Scientist: How does a binder cover exposed hydrophobic side chains while satisfying the charges and backbone groups beside them? That is the problem at this site on a bacterial RCK N-terminal domain-containing protein.

The target is: MQLIGYDLVPYEQLNFIQSERHICANCLFKFDENLIDIAVKQGVEFSVICEDLSEAIIANATKAKFIICDTKNAKNFVKMAEFYMFDSKIACVIKDSSELEKLANLGVDTAIFTKGIKNGNF

The starting three-helix minibinder is: MTLRQAERNKERAKRAGQHRVDQLQRRGLSMDQIDQDPEVQRLRRAFRQARRELEAAERAARRAQQQ

Here is the predicted structure of the unmutated complex.
Amino acid sequence: MQLIGYDLVPYEQLNFIQSERHICANCLFKFDENLIDIAVKQGVEFSVICEDLSEAIIANATKAKFIICDTKNAKNFVKMAEFYMFDSKIACVIKDSSELEKLANLGVDTAIFTKGIKNGNF
Amino acid sequence: MTLRQAERNKERAKRAGQHRVDQLQRRGLSMDQIDQDPEVQRLRRAFRQARRELEAAERAARRAQQQ
Repeated sequence: MQLIGYDLVPYEQLNFIQSERHICANCLFKFDENLIDIAVKQGVEFSVICEDLSEAIIANATKAKFIICDTKNAKNFVKMAEFYMFDSKIACVIKDSSELEKLANLGVDTAIFTKGIKNGNF
Repeated sequence: MTLRQAERNKERAKRAGQHRVDQLQRRGLSMDQIDQDPEVQRLRRAFRQARRELEAAERAARRAQQQ
């Protein structure tokens, strides 16, 4: 399992944005087809917060780095990503290391600590 | 293993696994039946291993440039 925002392990912060004007390297946004289109056209790395499997399928097809989901959905997201061999990594946002065992049991690729996200209230 | 070789190996493993899944879907197998196919299971393991090797090659390339 990869860790983002845990200081014992080197990481790069994800930059949370809400507007196309703020599209940047290693950006993160809630699923939005317009933002995805712009990020792809600019050739920047991006990650997508997905609420359902349809959004996850699209995020992977557009080459998102991380597909971020709620832990309640993580089992289904992981199952689909394994079935279709996603290049995108399934991730969940967590508050502290006490949640790592739960994510490991769900089969999540990446745990993102809140300090791993810039400009977000996660 | 070089970064380019690791990338090619990962893409090859992905395509092989996806091809087998597509074959079985065209034959009308359910997702559960496909998940139980021994060749699908082998190809998924090969893809996961190739992805890990690519990540290791990326880290090695980054360290080499920082020296």

Colleague: All structures and binding effects here are computed, not measured. Each design alters the binder's best version so far, the parent.

Scientist: Binder Lys14 and Glu55 form salt bridges with target Asp87 and Lys89, while Ile34 rests against target Phe83. What about p.Lys14Arg, p.Ile34Leu and p.Glu55Asp?

Colleague: The calculation strongly disfavors them. Leu34 and Asp55 keep their partners, but Arg14 only grazes target Met85 and Asp87. The lost salt bridge may contribute.

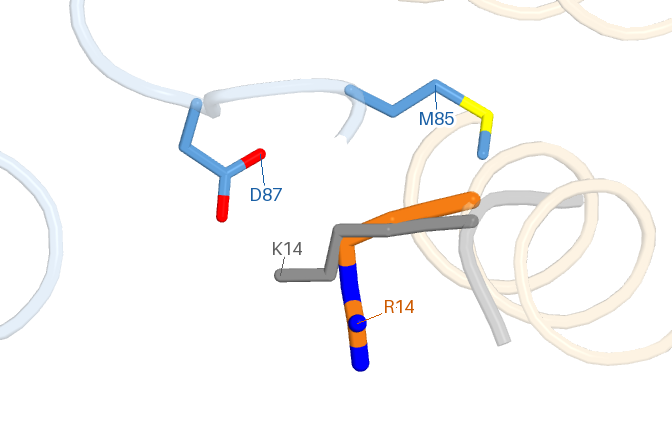
Substitution p.Lys14Arg beside target Met85 and Asp87, with the old side chain gray, the new orange and the target blue. Each close-up shows one of several predicted models, with close polar atoms joined by dashes; a bond that most other predictions lack is treated as absent in the text.

Scientist: And p.Gln25Phe with p.Met31Trp? Gln25 brushes target Phe83 and Tyr84, and Met31 lies against Phe83.

Colleague: That design is predicted to bind more weakly. Both rings meet Phe83, and Trp31 reaches Tyr84, but binder Gln18 and Arg44 lose hydrogen bonds to that backbone. Perhaps the bulk shifts the fit.

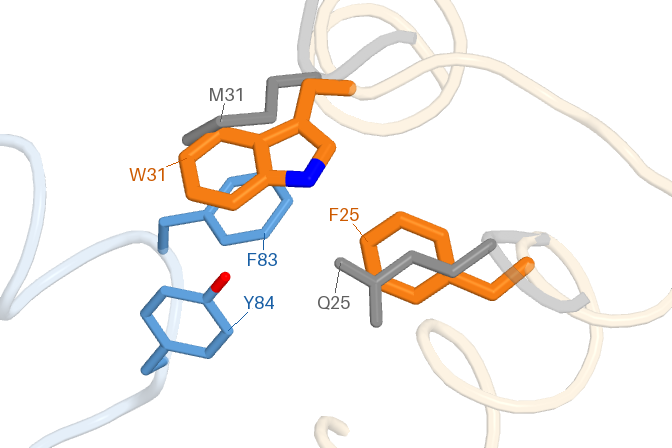
Substitutions p.Met31Trp and p.Gln25Phe beside target Phe83 and Tyr84.

Scientist: Binder Gln18 hydrogen-bonds to the target backbone at Tyr84, and Arg44 at Glu82 and Phe83; binder Phe47 covers target Met85. What follows from p.Gln18Tyr, p.Arg44Leu and p.Phe47Leu?

Colleague: They are predicted to be very harmful. No reliable placement emerges, so contacts cannot identify a cause.

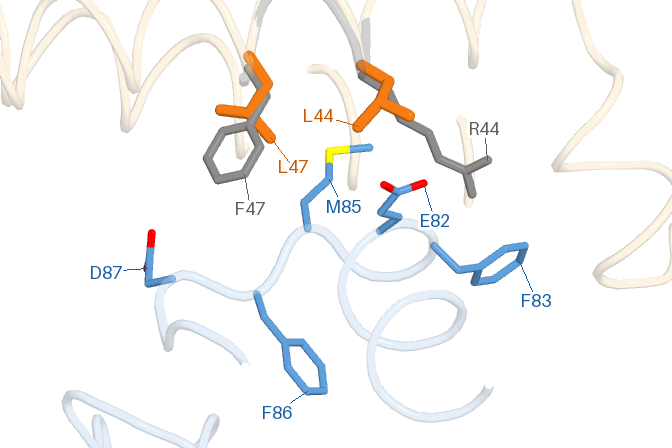
Substitutions p.Arg44Leu and p.Phe47Leu overlaid on the parent's pose, near target Glu82, Phe83 and Met85.

Scientist: What of p.Met31Ile and p.Arg44Met, where both original residues touch target Phe83?

Colleague: The calculation disfavors the pair. Both still touch Phe83, but methionine cannot replace arginine's backbone hydrogen bonds, suggesting that hydrophobic packing is a poor substitute there.

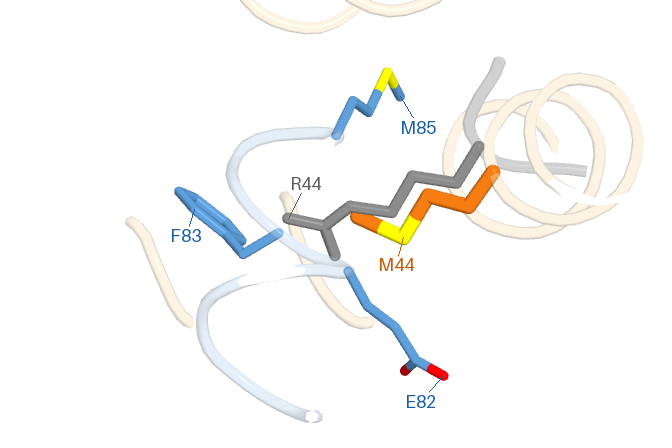
Substitution p.Arg44Met beside target Glu82, Phe83 and Met85.

Scientist: Binder Gly17 skims target Met85, while helix 2's Ile34 and Asp35 contact target Phe83. How do p.Gly17Ile, p.Ile34Ala and p.Asp35Gly fare?

Colleague: Predicted binding is much weaker, and the pose uncertain. Crowding at 17, reduced packing or glycine loosening helix 2 could each contribute.

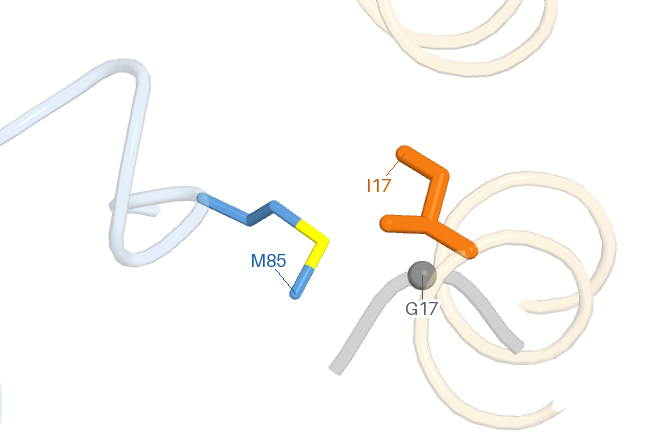
Substitution p.Gly17Ile beside target Met85.

Scientist: Consider p.Asp35Pro, p.Arg44Met and p.Glu55Val, replacing contacts with target Phe83, its neighboring backbone and Lys89.

Colleague: The calculation strongly disfavors them and finds no dependable pose. Proline may distort helix 2, while methionine and valine cannot make the former polar contacts.

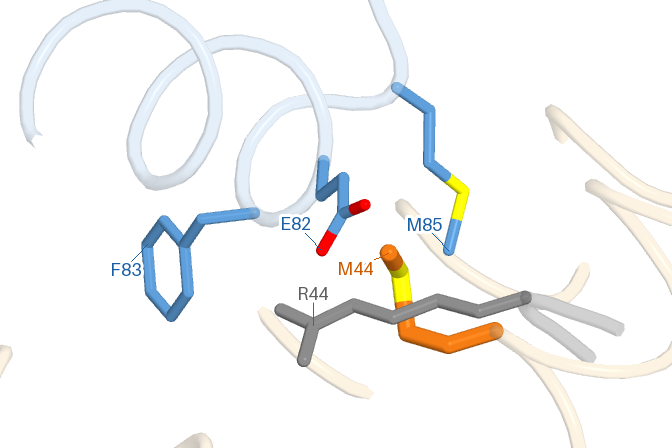
Substitution p.Arg44Met near target Glu82, Phe83 and Met85.

Scientist: Binder Lys10 pairs with target Asp87, and Asp35 adjoins target Phe83. What about p.Lys10Asn with p.Asp35Phe?

Colleague: This design is predicted to bind far more weakly. Its placement is unresolved, though removing a positive charge beside Asp87 is a plausible cost.

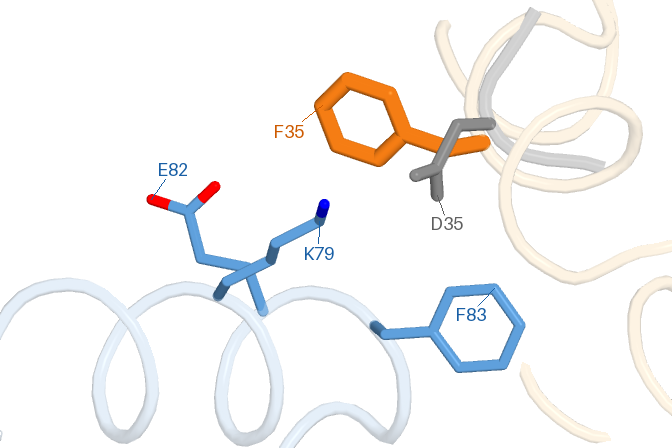
Substitution p.Asp35Phe overlaid on the parent's pose, near target Lys79, Glu82 and Phe83.

Scientist: And p.Lys14Arg with p.Arg44Ala, changing partners of target Asp87 and the Glu82–Phe83 backbone?

Colleague: They are predicted to be harmful. Arg14 keeps the salt bridge this time and bonds to target Met85's backbone, while binder Asp32 pairs with target Lys79. Ala44 hardly reaches Met85, so the loss of Arg44's contacts may outweigh those gains.

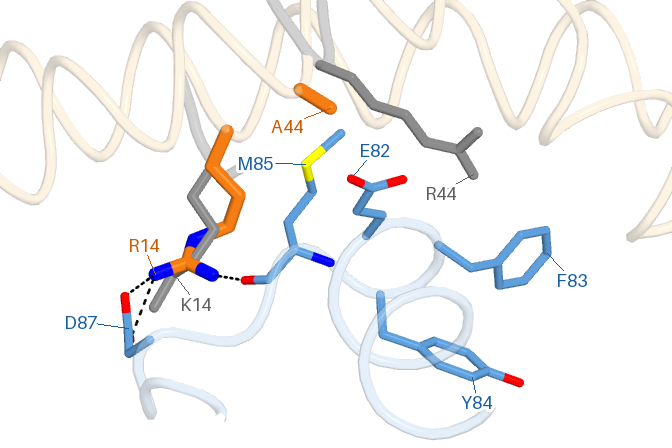
Substitutions p.Lys14Arg and p.Arg44Ala beside target Glu82, Phe83, Met85 and Asp87.

Scientist: What happens with p.Lys10His, p.Gly17Val and p.Phe47Val? Lys10 pairs with target Asp87; the others face target Met85.

Colleague: Much weaker binding is predicted, without a trustworthy pose. Histidine is mostly neutral and Val47 is small, so both charge pairing and Met85 coverage may suffer.

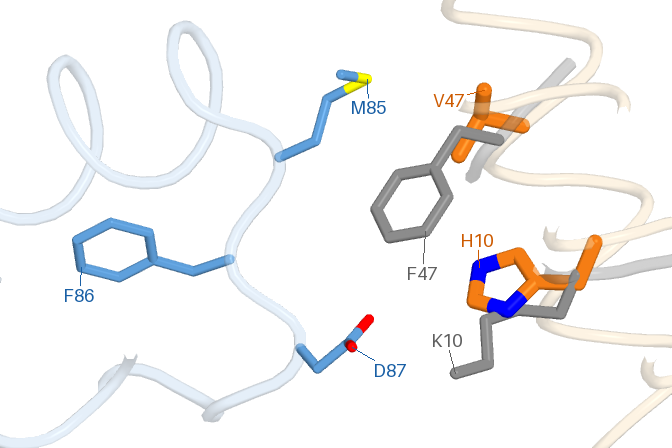
Substitutions p.Phe47Val and p.Lys10His beside target Met85, Phe86 and Asp87.

Scientist: Suppose p.Lys14Tyr and p.Arg44Phe replace the side chains holding target Asp87 and the Glu82–Phe83 backbone.

Colleague: That is predicted to be very harmful. The arrangement is uncertain, but uncharged rings probably suit these oxygen-rich spots poorly.

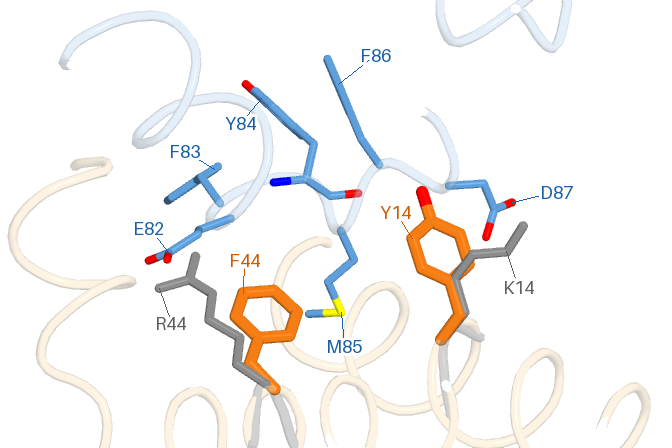
Substitutions p.Arg44Phe and p.Lys14Tyr overlaid on the parent's pose, along target Glu82 through Asp87.

Scientist: How about p.Gly17Ser, at the edge of target Met85, with p.Glu55Arg, at the salt bridge to target Lys89?

Colleague: The calculation strongly disfavors this design and cannot place it reliably. Repulsion between Arg55 and Lys89 is one possible explanation.

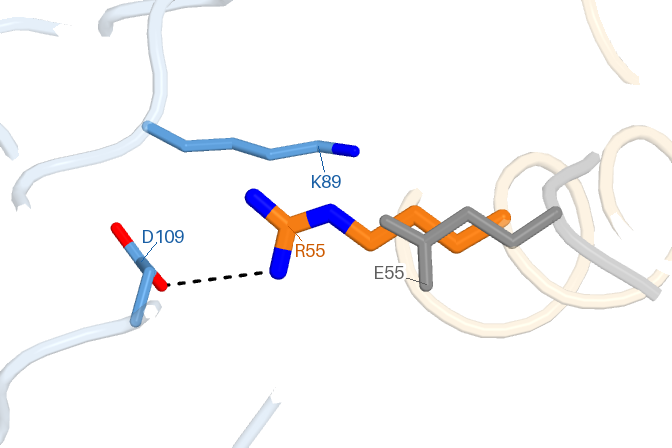
Substitution p.Glu55Arg beside target Lys89 and Asp109.

Scientist: On binder helix 3, Arg44 holds the target backbone, Arg48 has no steady partner, and Arg51 engages target Phe86's backbone and Asp109. What of p.Arg44Gln, p.Arg48Lys and p.Arg51Lys?

Colleague: This design is predicted to bind more tightly and becomes the parent. Gln44 bonds to target Glu82's backbone, and Lys48 pairs with its carboxylate. Lys51 gives up Asp109 but bonds to the target backbone at Phe86 and Ser88. These contacts may jointly explain the gain, which comes despite binder Gln18 losing its hydrogen bond.

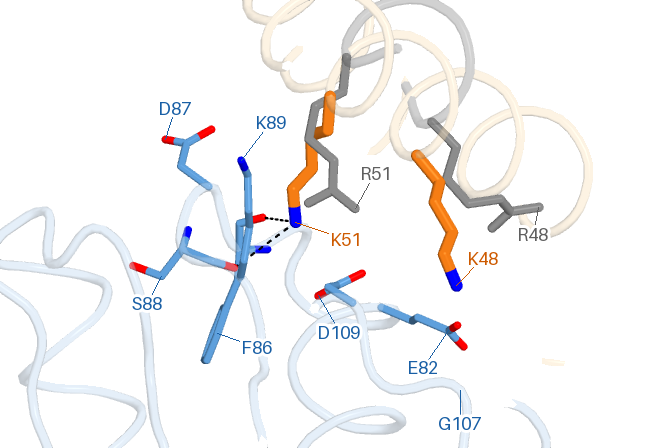
Substitutions p.Arg51Lys and p.Arg48Lys beside target Glu82, Phe86, Ser88 and Asp109.

Scientist: Binder Met31 now lies against target Phe83 and Tyr84, while Asp35 grazes target Lys79 and Phe83. What do p.Met31Thr and p.Asp35Asn do?

Colleague: They are predicted to be helpful, and both carry forward. Thr31 contacts Phe83 and Asn35 just brushes it, which hardly explains the gain. Removing a negative charge near an acidic surface might help.

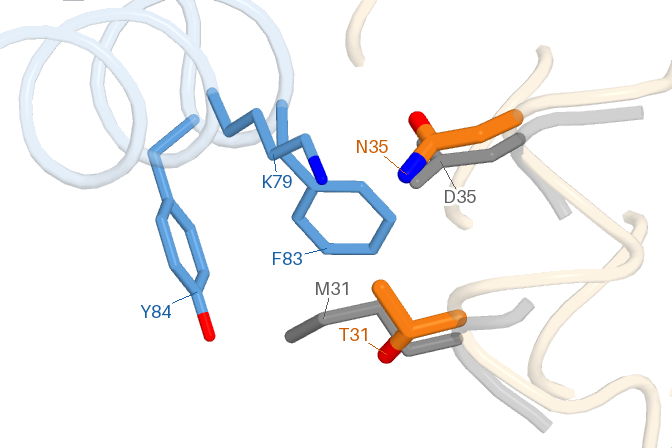
Substitutions p.Met31Thr and p.Asp35Asn beside target Lys79, Phe83 and Tyr84.

Scientist: And p.Gln44Tyr with p.Arg62Asn? Gln44 now rests against target Glu82 and Met85, and Arg62 skims target Glu12.

Colleague: Predicted binding weakens. Tyr44 adds contact with target Ala81, and Asn62 has no steady partner. Binder Lys48 loses its salt bridge and Lys51 its bond to target Ser88, possibly because the ring displaces them.

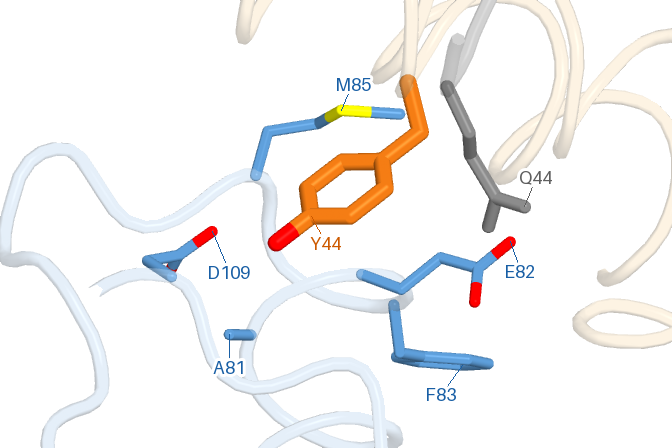
Substitution p.Gln44Tyr beside target Ala81, Glu82 and Met85.

Scientist: Binder Glu55 touches target Gln2 and pairs with Lys89, while binder Arg59 lacks a stable contact. How do p.Glu55Thr and p.Arg59Gly fare?

Colleague: The calculation favors them, so both join the parent. Thr55 still touches Gln2 and hydrogen-bonds to Lys89, while Gly59 stays unengaged. Binder Lys51 gains a salt bridge with target Asp109, perhaps because no neighboring glutamate competes for it.

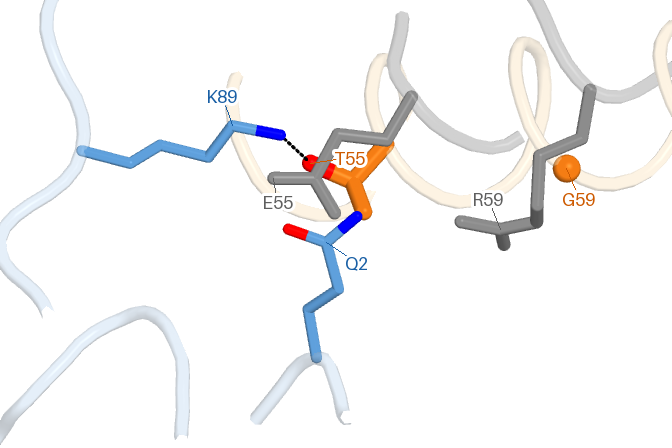
Substitutions p.Glu55Thr and p.Arg59Gly with target Gln2 and Lys89.

Scientist: What about p.Gly17Ala, p.Asn35Tyr and p.Thr55Ser? Gly17 grazes target Met85, Asn35 now sits against target Phe83, and Thr55 meets target Gln2 and Lys89.

Colleague: Together they are predicted to be very harmful. Ala17 contacts Met85 and Tyr35 contacts Phe83, but binder Val21 leaves Phe83, and Ser55 keeps only the Lys89 bond. The lost packing may matter.

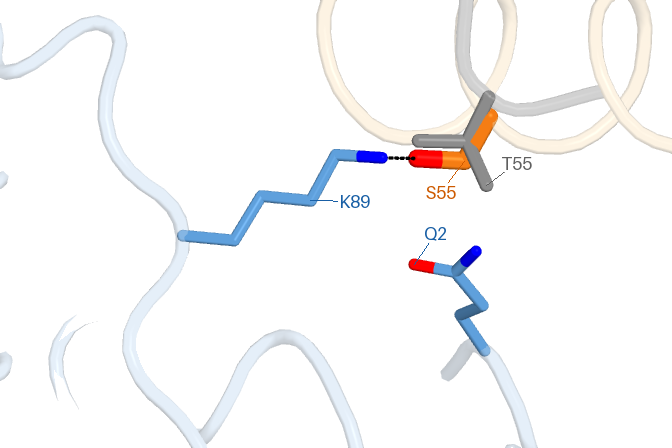
Substitution p.Thr55Ser beside target Gln2 and Lys89.

Scientist: And p.Asn35Val with p.Gln44Lys, at contacts with target Phe83 and Glu82 respectively?

Colleague: That design is predicted to bind more weakly. Both contacts persist and Lys44 adds a salt bridge to Glu82, while binder Lys10 loses packing against target Asp87. The contacts offer no clear explanation.

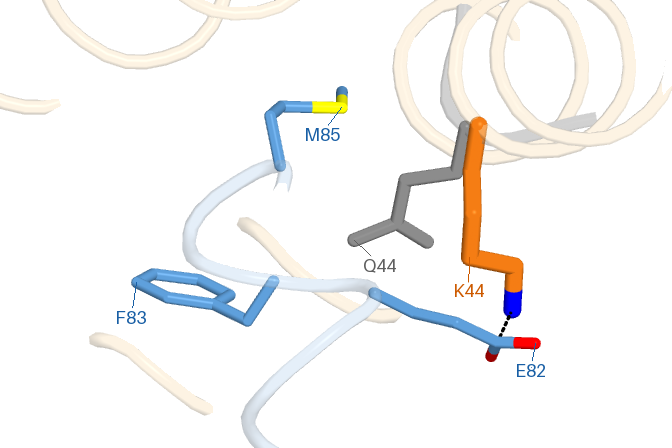
Substitution p.Gln44Lys beside target Glu82, Phe83 and Met85.

Scientist: Binder Lys10 pairs with target Asp87, and Lys51 engages target Phe86, Ser88 and Asp109. What follows from p.Lys10Glu and p.Lys51Arg?

Colleague: The calculation strongly disfavors them, leaving no credible pose. Since the starting design accommodates Arg51, repulsion between Glu10 and Asp87 seems the likelier cause.

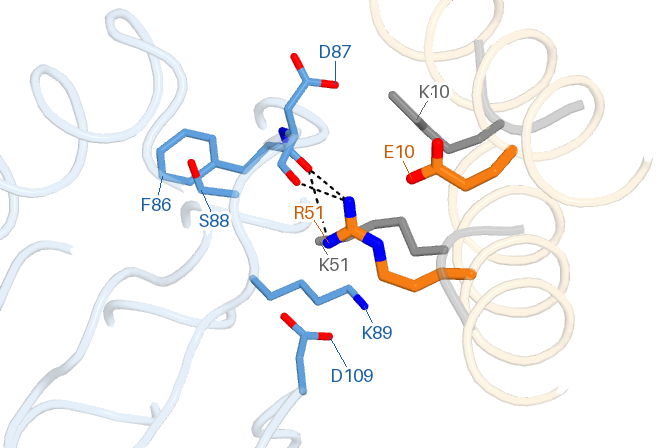
Substitutions p.Lys51Arg and p.Lys10Glu beside target Phe86, Asp87, Ser88 and Asp109.

Scientist: Consider p.Lys14Leu, p.Ile34Met and p.Arg62Met. Lys14 pairs with target Asp87, Ile34 touches target Phe83, and Arg62 sits near the like charge of target Lys65.

Colleague: Far weaker binding is predicted. Met62 reaches target Pro10 and Tyr11, but Leu14 only brushes target Met85 and Met34 disengages. Binder Gln18, Gln44 and Lys48 also lose contacts. The peripheral gain probably cannot repay the central losses.

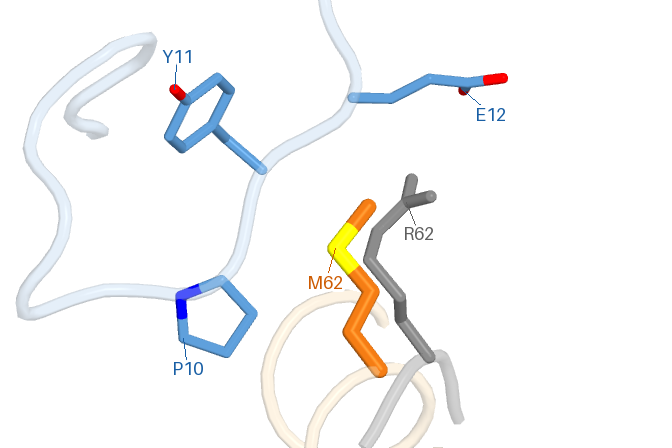
Substitution p.Arg62Met beside target Pro10, Tyr11 and Glu12.

Scientist: Which design is best overall?

Colleague: The one carrying p.Met31Thr, p.Asp35Asn, p.Arg44Gln, p.Arg48Lys, p.Arg51Lys, p.Glu55Thr and p.Arg59Gly. It has a confidently modelled interface and is predicted to bind much more tightly than the start.

Its sequence is: MTLRQAERNKERAKRAGQHRVDQLQRRGLSTDQINQDPEVQRLQRAFKQAKRELTAAEGAARRAQQQ

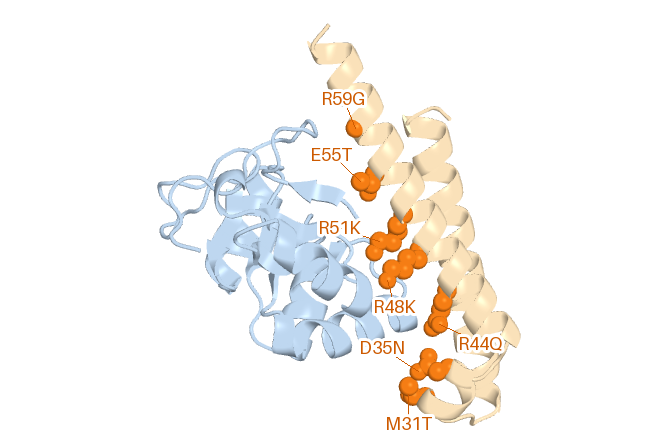
The final complex, with the target pale blue, the binder pale orange and side chains differing from the start as orange spheres.

Scientist: So what does this target want?

Colleague: The predictions favor binder lysines at 10 and 14 for target Asp87, at 48 for target Glu82, and at 51 for target Asp109 and the nearby loop backbone. They favor surrounding target Phe83 with binder Val21, Thr31, Ile34 and Asn35, and covering target Met85 and Phe86 with binder Phe47. Neutral polar side chains suit binder positions 44 and 55, with glutamine against target Glu82 and threonine against target Gln2 and Lys89.

They disfavor designs that remove positive charge near target Asp87, enlarge binder Gly17, shrink Phe47, add aromatic bulk around target Phe83, or make binder position 44 hydrophobic. Because the substitutions come in groups, each single-position preference remains an inference.